Nanobody variants against Streptococcus thermophilus str0998

The target is the UPF0223 protein str0998 from Streptococcus thermophilus.

Target sequence: MTKGNYSYPLDPSWSTEEITTVLHFLSQVEKAYESKVDRDQLLEAYKAFKTVVPGKASEKQLDKAFQEASGFSTYQAVRAAKAKEKGFVTLGK

Starting nanobody, numbered sequentially along the chain: QVQLQESGGGLVQAGGSLRLSCAASGYTLSGNLTGWYRQAPGKEREFVAAILSYRITVYADSVKGRFTISRDNAKNTVYLQMNSLKPEDTAVYYCAALEDIGGGPRTYWGQGTQVTVSS

All structures and binding changes here are computed by a model, not measured.

Round 1 applies R55L/D100Y to the starting nanobody, the first template. In CDR2, Arg55 forms a salt bridge with target Glu34. In CDR3, Asp100 forms one with target Lys31 and hydrogen bonds to His24 and Gln28. The pair is predicted to weaken binding and is dropped. Tyr100 reaches target Gln41 and Glu44, but both salt bridges disappear, which may outweigh the new contacts.

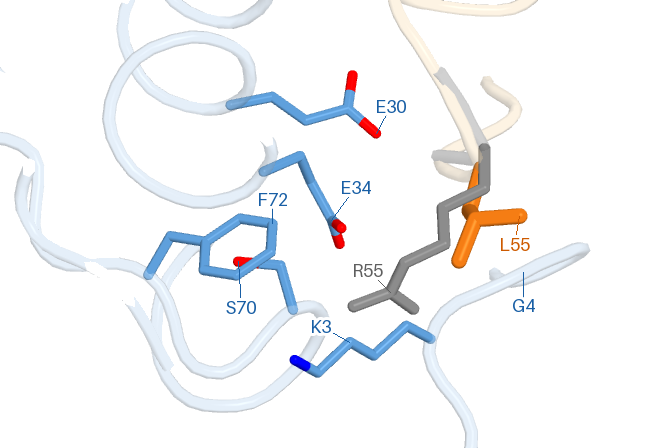
R55L, with the old side chain in gray, the new one in orange, and target residues including Glu30 and Glu34 in blue. Each close-up shows one of several predicted models, with close polar atoms joined by dashes; the text follows the consensus of the predictions, so the two can differ.

Round 2 tests L52T/S53D in CDR2. Leu52 rests against target Leu26, Ser27 and Phe66, while Ser53 hydrogen bonds to the backbone of target Ser27. Computed binding goes down sharply, and the template stays. Thr52 bonds to target Glu30 but loses Leu26 and Phe66, and Asp53 only grazes Glu30. Lost hydrophobic contact and a new acid beside a glutamate could both contribute.

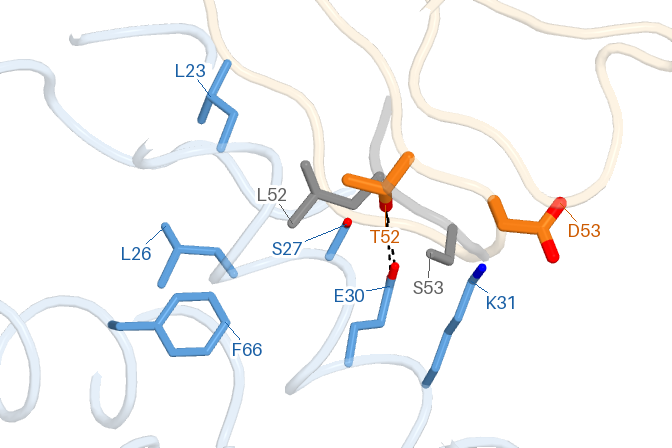
L52T/S53D with target Leu26, Ser27, Glu30, Lys31 and Phe66.

Round 3 makes G103R at a CDR3 glycine that just brushes target Glu44. Predicted binding is about the same, so the mutation is not kept. Arg103 finds no lasting partner, suggesting that it lies mostly in solvent.

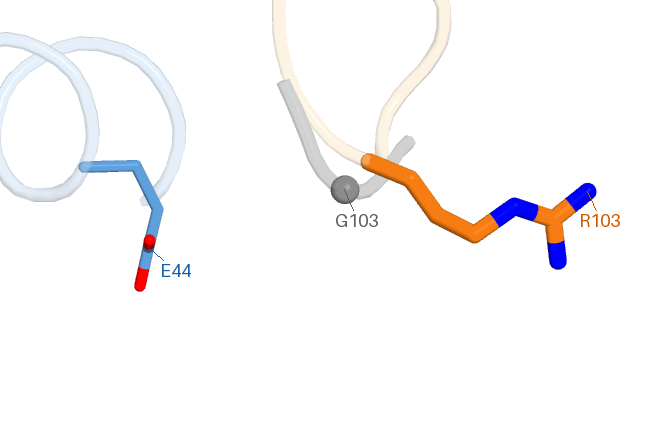
G103R with target Glu44.

Round 4 combines G31Y/P105T. Gly31 in CDR1 bonds through its backbone to target Lys31, and Pro105 in CDR3 lies against target His24. The variant is a comparable predicted binder and is set aside. Both contacts survive, so neither appears to need the original side chain.

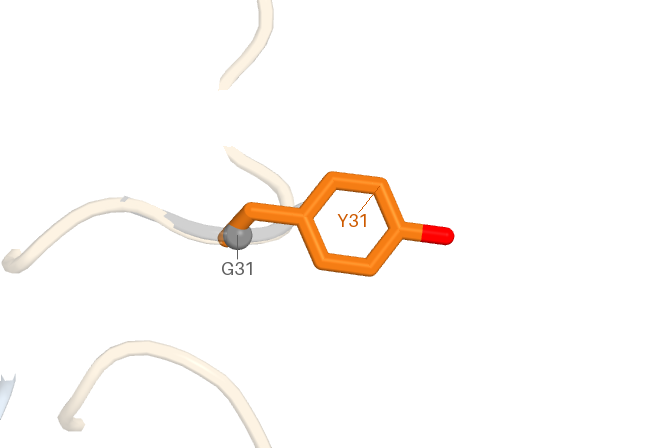
G31Y, with no target residue close enough to be drawn.

Round 5 uses R55D to reverse the charge of the residue paired with target Glu34. Computed binding hardly moves, and Arg55 stays. Asp55 sits near the like charges of target Glu30 and Glu34, but keeps the backbone bond to Glu30 and gains a salt bridge to target Lys3. These effects may cancel.

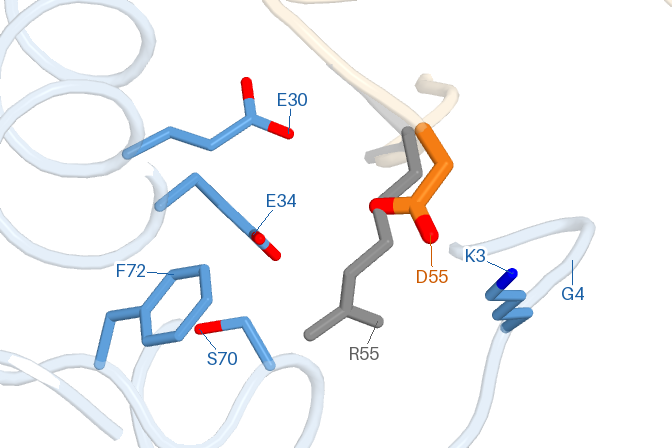
R55D with target Lys3, Glu30 and Glu34.

Round 6 tries L98V in CDR3, where the leucine touches target Thr20 and His24. This is predicted to improve binding slightly, and the variant becomes the template. Val98 retains only His24, while binder Asp100 now leans on target Gln41. A shorter, branched side chain may help the loop settle, though the contacts give no clear explanation.

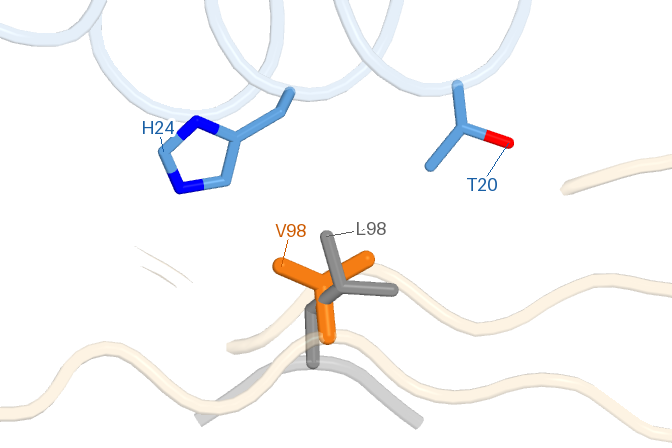
L98V with target Thr20 and His24.

Round 7 introduces Y54Q/V98H. Tyr54 in CDR2 spreads over target Glu30, Lys31, Glu34 and Ser35, and Val98 meets target His24. The result is a poorer predicted binder and is discarded. Gln54 loses Ser35, and His98 trades His24 for target Thr20. The cost could come from removing the tyrosine ring, from putting a larger polar group at position 98, or from both.

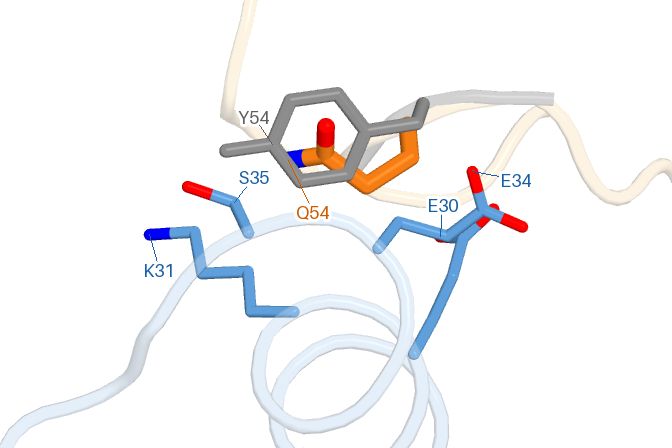
Y54Q with target Glu30, Lys31, Glu34 and Ser35.

Round 8 tests R55T, replacing the arginine that bridges to target Glu34. Predicted binding holds level, and the template is unchanged. Thr55 gives up the salt bridge but keeps the backbone bond to target Glu30, which suggests that the bridge is dispensable.

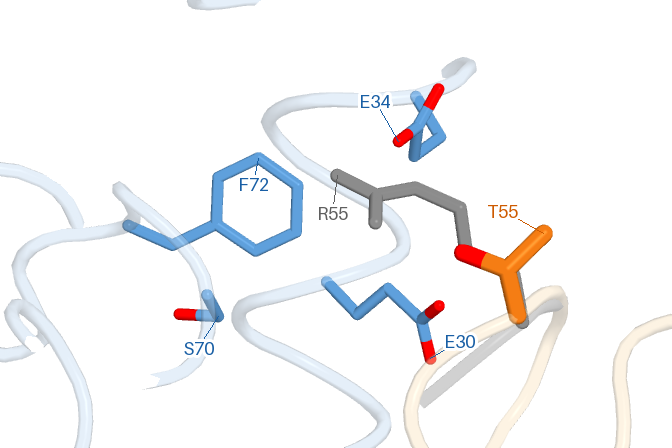
R55T with target Glu30, Glu34, Ser70 and Phe72.

Round 9 makes L52Y at the leucine seated against target Leu26, Ser27 and Phe66. The mutation is predicted to destabilize the complex greatly and is rejected. Tyr52 keeps those neighbors and adds target Leu23 and Glu30, while the binder framework loses its contacts with target Ser7. The site probably accommodates a bulky ring with a polar tip poorly, even though the ring touches more of the target.

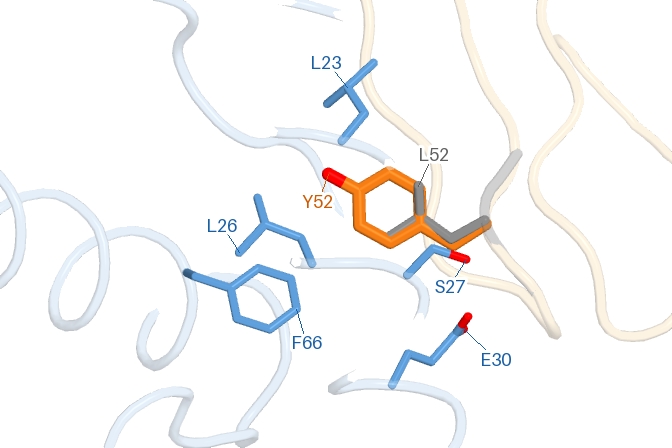
L52Y with target Leu23, Leu26, Ser27, Glu30 and Phe66.

Round 10 moves to CDR1 with N32Y, where the asparagine has only marginal contact with target Lys31. There is no appreciable change in computed binding, and Asn32 stays. Tyr32 is just as peripheral, so its ring seems to have little to engage.

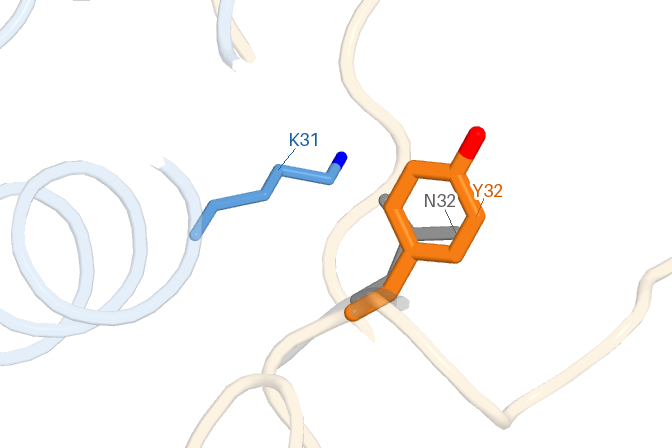
N32Y with target Lys31.

Round 11 pairs G31Q/L52N. Gly31 supplies a backbone bond to target Lys31, and Leu52 occupies the site by target Leu26 and Phe66. The variant is a far poorer predicted binder and is dropped. The model cannot place it reliably on the target, so there are no new contacts to interpret. Polar Asn52 is the likelier cause, since position 31 accepts tyrosine in round 4, but neither mutation is tested alone.

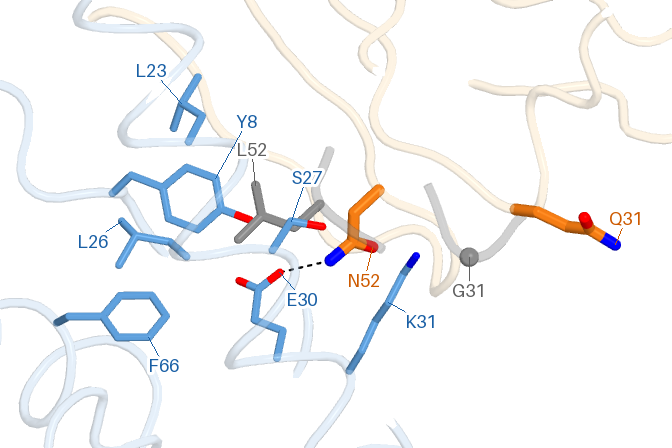
G31Q/L52N with target Leu26, Ser27, Lys31 and Phe66.

Round 12 tries S53A. The serine bonds to the backbone of target Ser27, uses its own backbone to bond to Glu30, and touches Lys31. Computed binding goes up slightly, and Ala53 joins Val98 in the template. Alanine bonds to both Ser27 and Glu30 through its backbone and still touches Lys31. The hydroxyl appears unnecessary, and omitting it may lower the cost of shedding water.

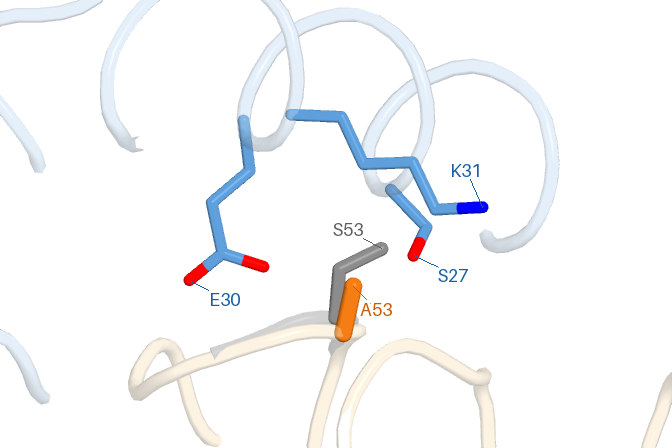
S53A with target Ser27, Glu30 and Lys31.

Round 13 makes P105S at the proline beside target His24. The effect on predicted binding is negligible, and the template stands. Ser105 also lies against His24, so the proline ring does not seem to be required.

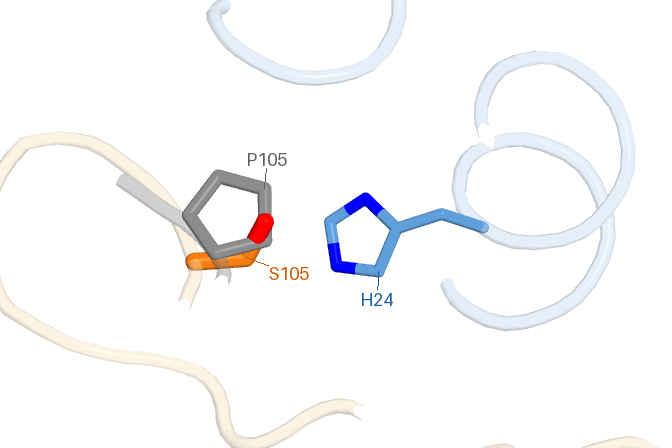
P105S with target His24.

Round 14 combines G103R/P105S. In this template Gly103 has no persistent partner, and Pro105 touches target His24. The complex is predicted to be about as stable as before, and the pair is not adopted. Ser105 keeps His24, and Arg103 only skims target Glu44. Binder Gly104 gains a backbone bond to Glu44, perhaps offset by binder Asp100 losing its hold on target Gln41.

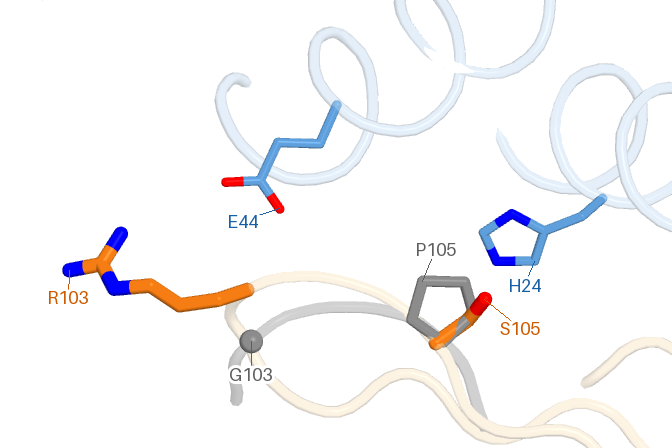
G103R/P105S with target His24 and Glu44.

Round 15 tests V58I/P105S. Val58 in CDR2 contacts target Leu10 and Leu23, and Pro105 contacts target His24. The pair is predicted to strengthen binding, and both mutations enter the template. Ile58 keeps both leucines and also reaches target Tyr8, while Ser105 stays on His24. Because P105S alone is neutral on the same template, the gain probably comes from isoleucine's extra carbon filling out this hydrophobic patch.

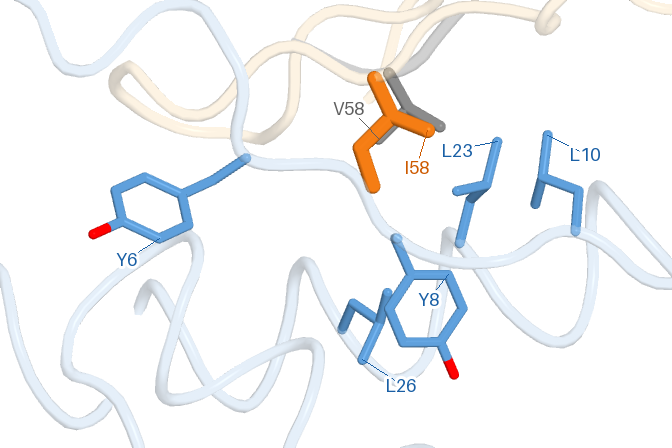
V58I with target Tyr8, Leu10 and Leu23.

Round 16 applies D100Q to the aspartate that bonds to target His24 and Gln28, pairs with Lys31 and touches Gln41. Computed binding is essentially unchanged, and Asp100 stays. Gln100 loses Gln28 and the salt bridge, but bonds to His24 and rests against both it and Gln41. A neutral polar side chain apparently serves about as well.

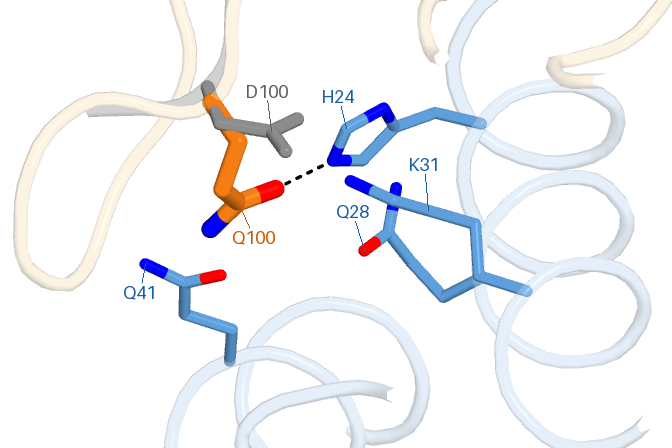
D100Q with target His24, Gln28, Lys31 and Gln41.

Round 17 introduces A53S/G103R. Ala53 makes backbone bonds to target Ser27 and Glu30, and Gly103 sits at the edge of target Glu44. The variant is neither a better nor a poorer predicted binder and is not kept. Ser53 regains its bond to the Ser27 backbone, and Arg103 forms a salt bridge with Glu44. That bridge might offset a small cost from serine, or both effects may be too small to show.

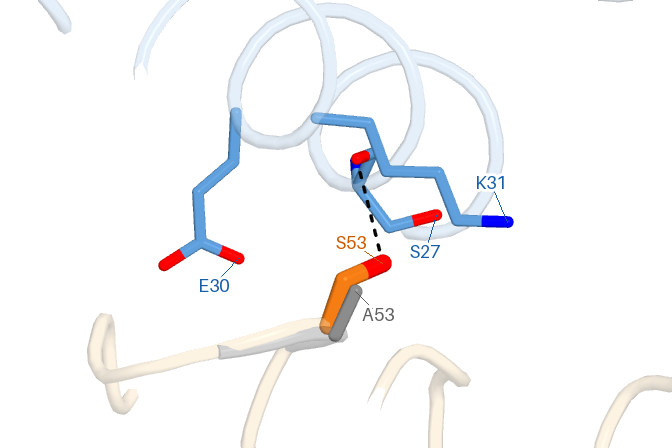
A53S with target Ser27, Glu30 and Lys31.

Round 18 tries R55T/G103R, changing the arginine paired with target Glu34 and the glycine near target Glu44. Predicted binding stays about level, and the template is retained. Thr55 preserves the backbone bond to target Glu30, and Arg103 makes only glancing contact with target Gln41. This agrees with the neutral result of each mutation alone.

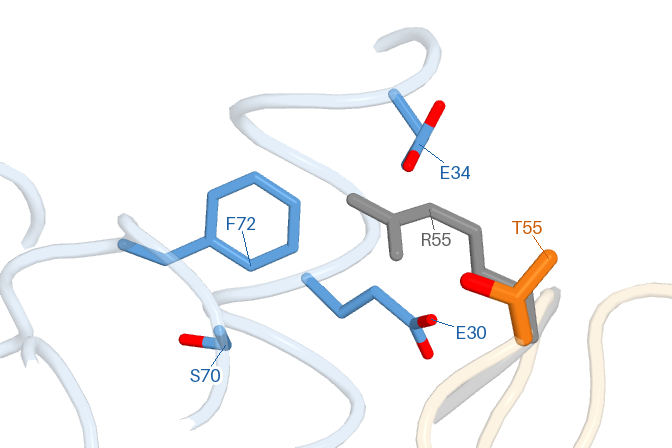
R55T with target Glu30, Glu34, Ser70 and Phe72.

The best design overall is the round 15 template, carrying S53A/V58I/L98V/P105S. It is a far better predicted binder than the start, and its interface is modelled with confidence.

Final sequence: QVQLQESGGGLVQAGGSLRLSCAASGYTLSGNLTGWYRQAPGKEREFVAAILAYRITIYADSVKGRFTISRDNAKNTVYLQMNSLKPEDTAVYYCAAVEDIGGGSRTYWGQGTQVTVSS

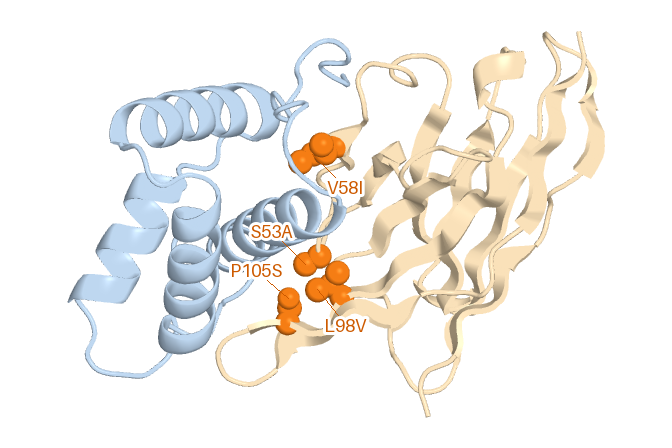
The final complex, with the target in pale blue, the binder in pale orange, and side chains that differ from the start as orange spheres.

The predictions favor a binder that covers this target's hydrophobic surface with well-fitted aliphatic side chains from CDR2. Leucine suits position 52, against target Leu26 and Phe66, and isoleucine suits position 58, against target Tyr8, Leu10 and Leu23. Binder Leu33, Tyr37 and Phe47 extend the interface along the target helix from Thr16 to His24, although no round varies them.

The backbone of binder residues 53 to 56 holds target Glu30. Within that stretch the predictions slightly favor alanine at 53, and the best design keeps tyrosine at 54. Around target His24, they favor a compact valine at binder position 98 and accept either aspartate or glutamine as the hydrogen-bonding residue at 100. Binder positions 31, 32, 55, 103 and 105 each tolerate substitution, and individual salt bridges at the rim appear to add little.

The main thing to avoid is a bulkier or more polar replacement for binder Leu52, since every variant carrying one is a far poorer predicted binder. Asp53, Gln54, His98 and Tyr100 in the binder also merit caution, but each appears only alongside another mutation, so its own share of the predicted loss is uncertain.